Substitutions in a minibinder against segregation and condensation protein B

The target is segregation and condensation protein B from Gammaproteobacteria.

Target sequence: MNEPALESILEAALLAAGEPLSVEQLRGLFPEEAQPAPRDIEAALVRLQGQLDGRGVVLRQVASGYRLQVPETFAPWVARLWEEKPARYSRAILETLAIIAYRQPITRGEIEEIRGVSLSSSIMRTLQERGWVRVAGHRDAPGRPAVYATTRDFLDHFNLAGLSDLPSLMELGDHGPEHPELDLEMPV

Starting binder sequence: MSKEVLKKFEELLKKHYPSGEEFYKKIKEKVKKRKPKNNEELWDASVEEVKKDPVFKELREYFKNSPEKFEQAEFLLYIDALIFFLKIKAEQ

The two are predicted to dock like this:
Amino acid sequence: MNEPALESILEAALLAAGEPLSVEQLRGLFPEEAQPAPRDIEAALVRLQGQLDGRGVVLRQVASGYRLQVPETFAPWVARLWEEKPARYSRAILETLAIIAYRQPITRGEIEEIRGVSLSSSIMRTLQERGWVRVAGHRDAPGRPAVYATTRDFLDHFNLAGLSDLPSLMELGDHGPEHPELDLEMPV
Amino acid sequence: MSKEVLKKFEELLKKHYPSGEEFYKKIKEKVKKRKPKNNEELWDASVEEVKKDPVFKELREYFKNSPEKFEQAEFLLYIDALIFFLKIKAEQ
């Protein structure tokens, strides 16, 4: 009777998960009475890495654990899978998303003031349908305009705790986002 | 994952510029050379000059085979473009 090698079990799990797995999550794949020690998991991952040499997959350690990914040397071929042109869609969506993320809570009118152009209803609809933006309330002002904010799903997708975690904002924006003419920062 | 994109961005920023302020000054110079005449043109110029800069060209190339990380690099591009747009506008 052949039982699978530990590193083969881990390879299958990492492939099936589609996301990084920690050593503790990998240990959790086993019944409590049969859980490998953390060092045994780490040793198996080293063996797996060695077995992947020269293949189209590599094992990589990232902040959240371990994952399988495509080696950079295969980029010339694999990148062609994404040669379709999402950039126009992505540009308009990502531009609006950046404004909301940086200036939330923010109204549609305030977004339009920053850009100097009208905001397409399809862009805001797309951001809401993707689950990245939500109506966070209404401003206590004439007209009771909706205010928009990013969601937990947005933060999870970009692995952010908040806008201040961005390096350029911490180096540039956090130290002086104030503008004398634009001293209209949203209340905290 | 997002930590990997941010770490690489910091690495590339330090490779090409002594500080974020020098990065900003470089982008501002190039944007002003385009002579934008309204907010729309100023925004487009800011986006284009940040996109063309070696920092973001190399960041996007580095993650070109990871759609999720490439999108995160694109998002950082638009965040930086926004910051620079606001700073340039305030200096006018």
């Amino acid at each position: 009777m052949n039982e699978p090698a530990l590193e083969s079990i881990l390879e299958a799990a990492l492939l099936a998960a589609g996301e990084p797995l920690s050593v503790e999550q990998l240990r959790g794949l086993f019944p409590e009475e049969a859980q490998p020690a953390p060092r045994d998991i780490e040793a198996a991952l080293v063996r797996l890495q060695g077995q992947l040499d020269g293949r189209g997959v590599v094992l990589r350690q990232v902040a959240s654990g371990y994952r399988l990914q495509v080696p950079e040397t295969f980029a010339p071929w694999v990148a062609r899978l994404w040669e379709e042109k999402p950039a126009r869609y992505s540009r308009a969506i990502l531009e609006t998303l950046a404004i909301i993320a940086y200036r939330q809570p923010i109204t549609r009118g305030e977004i339009e003031e920053i850009r100097g152009v009208s905001l397409s209803s399809s862009i805001m609809r797309t951001l809401q349908e993707r689950g990245w933006v939500r109506v966070a309330g209404h401003r206590d002002a004439p007209g009771r305009p909706a205010v928009y904010a990013t969601t937990r799903d947005f933060l999870d997708h970009f692995n952010l705790a908040g806008l201040s975690d961005l390096p350029s904002l911490m180096e540039l924006g956090d130290h002086g986002p104030e503008h004398p003419e634009l001293d209209l920062e949203m209340p905290v | 994952m997002s930590k990997e994109v941010l770490k690489k961005f910091e690495e590339l920023l330090k490779k090409h510029y002594p500080s974020g302020e020098e990065f900003y000054k470089k982008i501002k110079e190039k944007v002003k050379k385009r002579k934008p005449k309204n907010n729309e043109e100023l925004w487009d110029a800011s986006v284009e000059e940040v996109k063309k800069d070696p920092v973001f060209k190399e960041l996007r190339e580095y993650f070109k085979n990871s759609p999720e990380k490439f999108e995160q690099a694109e998002f950082l591009l638009y965040i930086d473009a926004l910051i620079f747009f606001l700073k340039i506008k305030a200096e006018q």

All structures and outcomes described here are computed by a structure prediction model rather than measured, and real binding may differ.

(1) Ile79Ala weakens predicted binding relative to the starting binder, which serves as the first reference. Ile79, in binder helix 5, rests against the target's Ala98 and Leu166, whereas the alanine variant cannot be placed reliably on the target. In this sequence, the interface may depend on the nonpolar bulk that alanine lacks. The reference is unchanged.

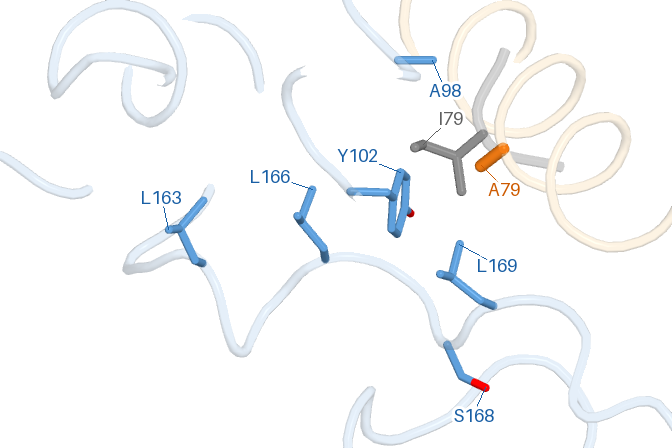
Ile79Ala near target Ala98, Tyr102 and Leu166, with the old side chain in gray, the new one in orange and target residues in blue. Here and below, any dashes link polar atoms that lie close in one sampled model; some don't hold up in repeat predictions, and the text doesn't count them.

(2) With Trp43Phe and Ile79Val, predicted binding is essentially unchanged. Trp43, in binder helix 3, hydrogen-bonds to target Glu95 and lies against Glu95, Ile99 and Arg115. Phenylalanine, lacking the indole nitrogen, loses the hydrogen bond, and it no longer reaches Ile99. Val79 meets target Tyr102 instead of Ala98 and Leu166. The binder also shifts, and its Asp44 gains a salt bridge to target Arg115, which may offset the losses. Neither substitution is kept.

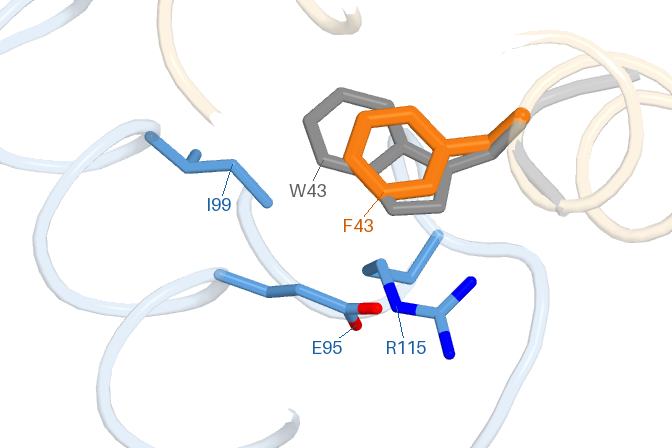
Trp43Phe beside target Glu95, Ile99 and Arg115, with the old binder superimposed on the new pose.

(3) Leu86Ser and Lys87Phe, both in helix 5, give a predicted loss. In the reference, Leu86 grazes target Arg103 and Leu182, and Lys87 leans on target His179. The variant has no dependable binding pose, and the effects of the two substitutions cannot be separated. Both are dropped.

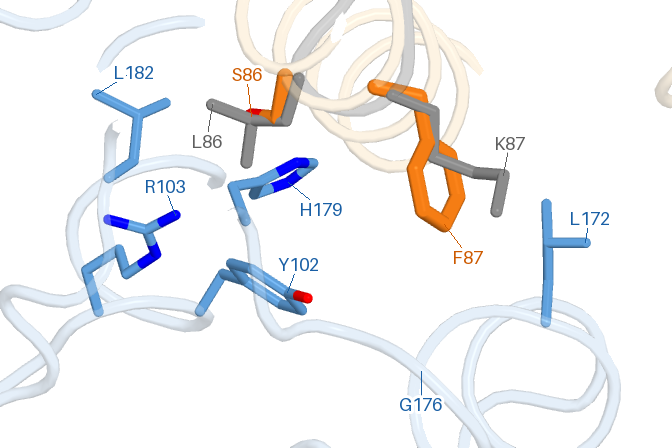
Leu86Ser and Lys87Phe, overlaid on the reference pose, near target Arg103, His179 and Leu182.

(4) When Glu40Ile is combined with Lys89Ile, predicted affinity falls. Binder Glu40, in helix 3, contacts target Val117, while Lys89, in helix 5, has no consistent partner on the target. Isoleucine might seem a suitable neighbour for valine, yet the model finds no convincing placement for this design, and the reference stands.

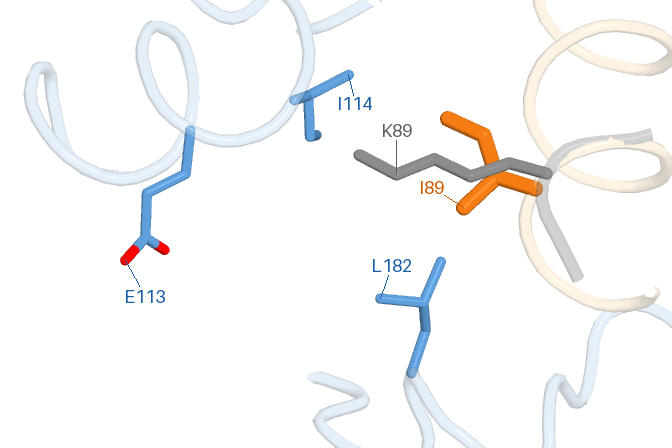
Lys89Ile, overlaid on the reference pose, with target Glu113, Ile114 and Leu182.

(5) Lys89Tyr alone reduces predicted binding and is not retained. The binder's position becomes uncertain, although the lysine has no stable target contact to lose. The contacts therefore do not explain the result, though the loss of a surface charge could play a part.

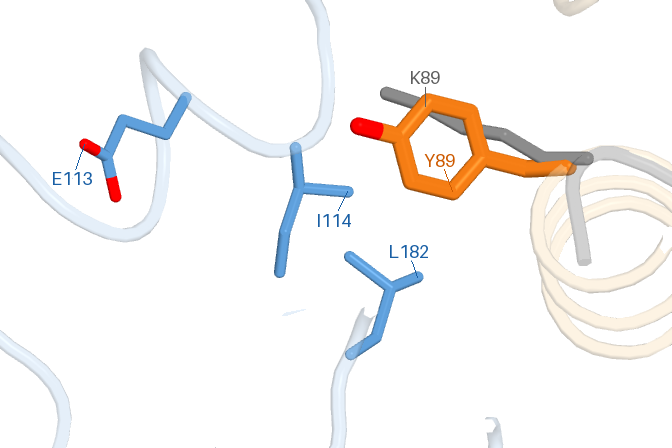
Lys89Tyr, overlaid on the reference pose, with target Glu113, Ile114 and Leu182.

(6) Glu21Arg with Leu82Lys makes predicted binding far weaker. Glu21, in binder helix 2, only brushes target Leu172, but Leu82, in helix 5, sits against target Ile99 and Tyr102. No reliable pose emerges for the variant. The cost of burying a charge against these hydrophobic side chains is a plausible cause, although Glu21Arg may contribute. Both substitutions are discarded.

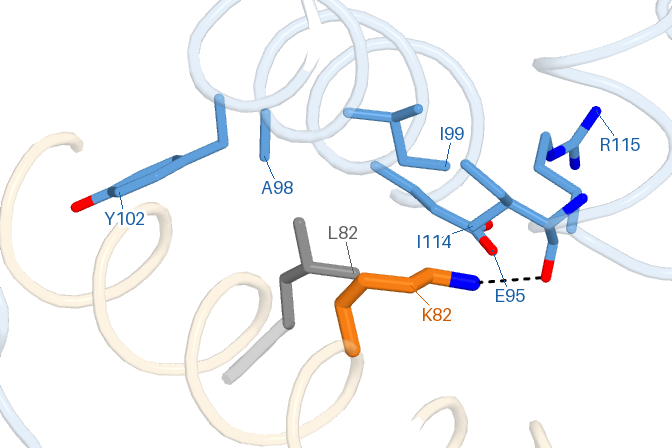
Leu82Lys among target Ala98, Ile99, Tyr102 and Ile114.

(7) For Glu4Arg with Leu82Gly, predicted affinity falls. Glu4, in binder helix 1, forms a salt bridge with target Arg67 that arginine could not maintain. Glycine removes the side chain that meets target Ile99 and Tyr102, and it also tends to destabilize helices. Either change could account for the poorly defined complex, and the starting binder remains the reference.

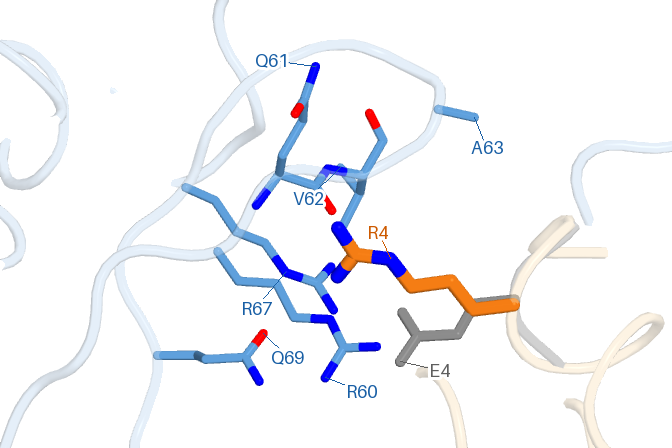
Glu4Arg, overlaid on the reference pose, near target Arg60, Arg67 and Gln69.

(8) Lys69Ala and Gln72Phe, in helix 5, produce a large predicted gain. Binder Gln72 hydrogen-bonds to the backbone of target His157, whereas Phe72 nestles against target Phe158 and Leu160. Ala69 touches target Glu72, where the lysine has no lasting contact. The binder shifts, its Met1 reaching target Glu72 and its Ser2 bonding to the backbone of target Asn159. An aromatic ring on a hydrophobic patch is an attractive explanation, but neither substitution is tested alone. This design becomes the reference.

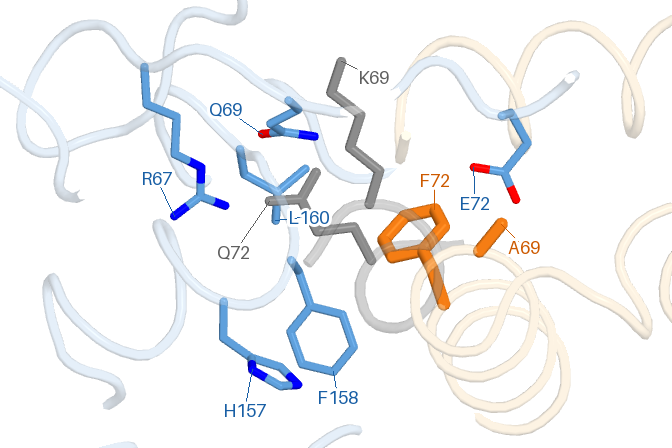
Gln72Phe and Lys69Ala with target Glu72, His157, Phe158 and Leu160.

(9) Adding Glu21Asp and Glu91Arg weakens predicted binding. Binder position 21 loses a marginal contact with target Gly173, and position 91, in helix 5, has no steady partner before or after. Elsewhere, binder Leu82 loses target Ile114, while Met1 gains target Asn159. These indirect changes offer no clear explanation, and the pair is set aside.

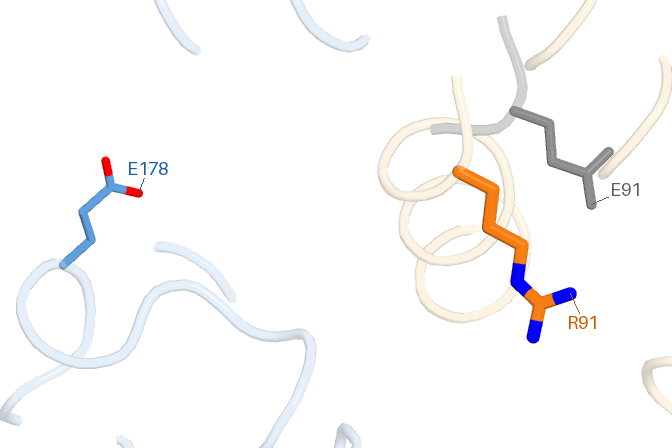
Glu91Arg shown with target Glu178.

(10) With Leu13Val in helix 1 and Asp44Glu in helix 3, predicted affinity rises. Both leucine and valine only skim target Leu172, and both acidic residues form a salt bridge with target Arg91. Binder Glu48 gives up its own bridge to Arg91, and Ala69 leaves target Glu72. The longer glutamate may reach the arginine more comfortably, but the contacts do not establish the source of the gain. Both substitutions enter the reference.

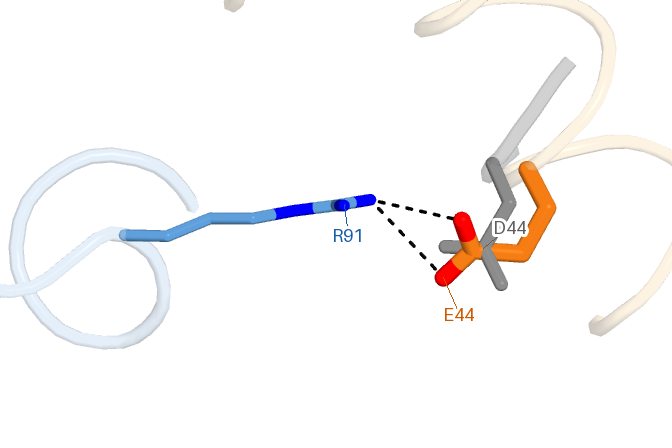
Asp44Glu beside target Arg91.

(11) Ile79Ala, made in the current reference, improves predicted binding. Here the isoleucine contacts target Ala98 and Tyr102, and alanine keeps only Tyr102. One helical turn away, binder Phe75 gains contacts with target Ala101, Tyr102 and Leu166, while Phe72 loses Leu166. The smaller residue may let Phe75 settle closer in the altered pose. Since the same substitution gives a predicted loss in design 1, its effect appears to depend on the intervening changes. Ala79 is carried forward.

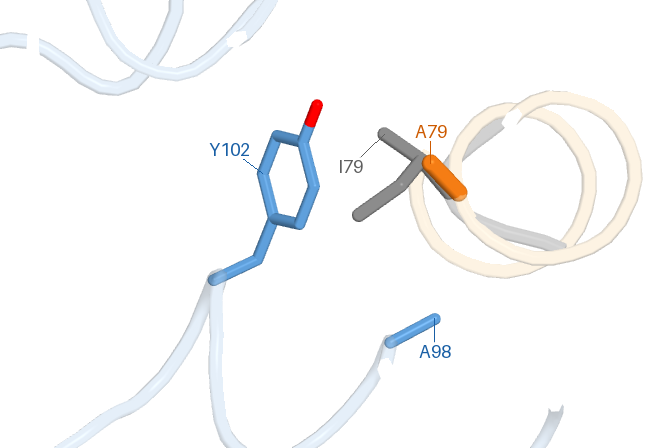
Ile79Ala beside target Ala98 and Tyr102.

(12) Val47Trp brings a large predicted loss. Val47, in binder helix 3, lies just within reach of target Arg91 and Glu95, and with tryptophan the model cannot position the binder with confidence. The bulky ring probably crowds a region already engaged by the binder's Trp43, Glu44 and Tyr78. Valine stays.

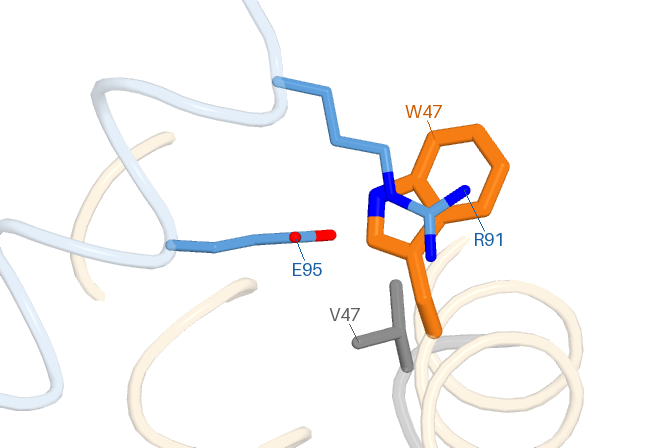
Val47Trp beside target Arg91 and Glu95.

(13) Glu4Ser together with Leu82Phe leaves predicted binding much weaker. In this reference, binder Glu4 forms a salt bridge with target Arg60 and lies against target Glu72; serine loses the bridge and scarcely reaches Glu72. Phe82 retains target Ile99, Tyr102 and Ile114 and adds Arg103, but binder Trp43 loses Ile114, and binder Ser66 loses its hydrogen bond to target Glu72. The missing charge pair, an oversized ring or both may be responsible. Neither substitution is adopted.

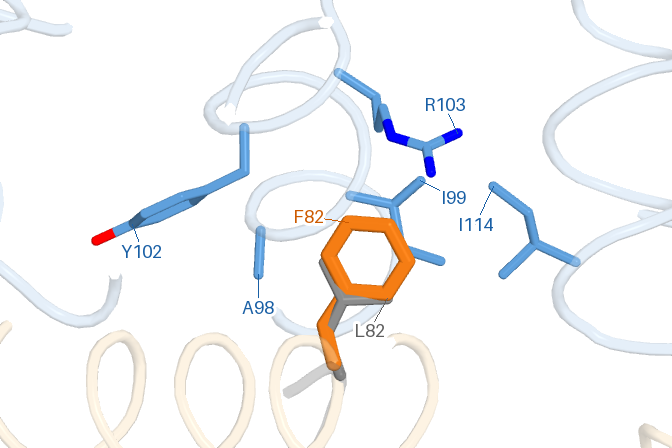
Leu82Phe among target Ile99, Tyr102, Arg103 and Ile114.

(14) Asn39Lys, in helix 3, lowers predicted affinity. The asparagine hydrogen-bonds to the backbone of target Glu113, whereas lysine forms a salt bridge with that residue and touches target Gly116. Binder Leu82 also loses target Tyr102. A salt bridge from a long, flexible side chain may be a poor exchange for the backbone bond, and the reference keeps Asn39.

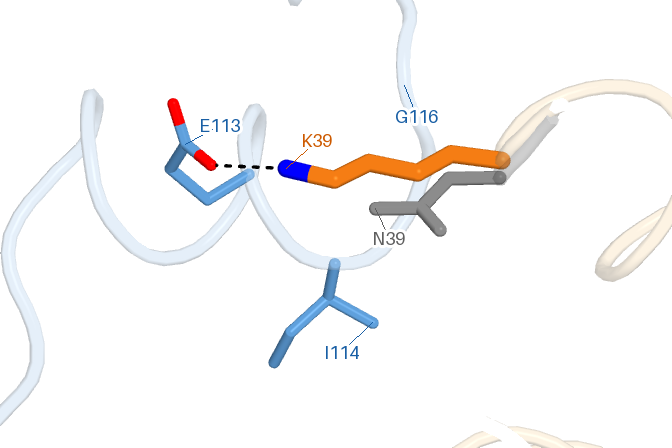
Asn39Lys near target Glu113, Ile114 and Gly116.

(15) With Asn39Tyr and Glu40Ser, predicted binding is sharply reduced. Tyrosine loses the backbone hydrogen bond and makes only glancing contact with target Glu113 and Ile114. Glu40 covers target Gly116 and Val117, but serine reaches only Gly116. The binder moves, its Glu71 no longer resting on target His157, and a new salt bridge from its Lys87 to target Glu171 apparently fails to compensate. Looser anchoring of helix 3 is a likely cause. Both substitutions are rejected.

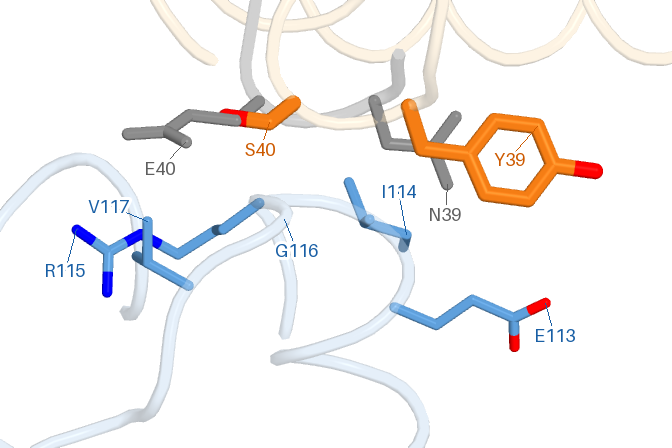
Asn39Tyr and Glu40Ser with target Glu113, Ile114, Gly116 and Val117.

The best design overall is design 11, which carries Leu13Val, Asp44Glu, Lys69Ala, Gln72Phe and Ile79Ala. Its predicted binding is far stronger than that of the starting binder, and its interface is modelled with confidence.

Final binder sequence: MSKEVLKKFEELVKKHYPSGEEFYKKIKEKVKKRKPKNNEELWEASVEEVKKDPVFKELREYFKNSPEAFEFAEFLLYADALIFFLKIKAEQ

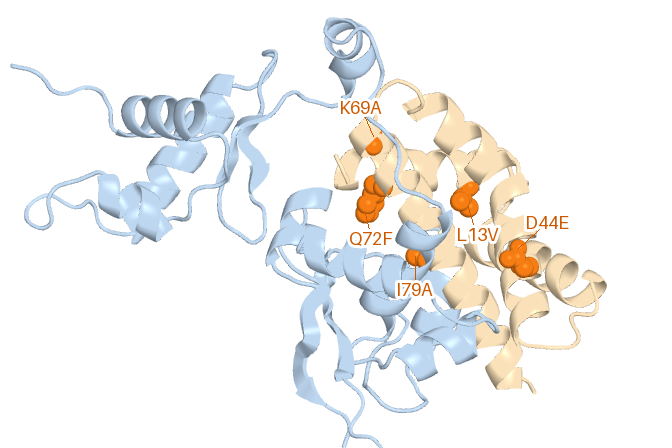
The final complex, with the target in pale blue, the binder in pale orange and the side chains that differ from the start as orange spheres.

Against this target, the predictions favor a hydrophobic face on binder helix 5. Phe72 meets target Phe158, Phe75 spans a patch that includes target Leu97, Tyr102, Phe154 and Leu166, and Tyr78 lies along target Arg91, Leu94 and Glu95. Leucine suits position 82, opposite target Ile99, Tyr102 and Ile114. Alanine is favored at position 79 only alongside the other retained substitutions.

Around this core, the favored design uses specific polar contacts. Asn39 bonds to the backbone of target Glu113, and acidic residues at positions 4 and 44 pair with target Arg60 and Arg91. Position 43 presents an aromatic ring to target Glu95 and Arg115, with phenylalanine tolerated in one paired design.

The predictions disfavor a bulky ring at binder position 47 and lysine at 39. Designs that place a charge, glycine or a larger ring at 82, or that replace Glu4 or Glu40, also lose predicted affinity, although each carries a second substitution. Lys89 is best left in place, even though it has no steady partner on the target.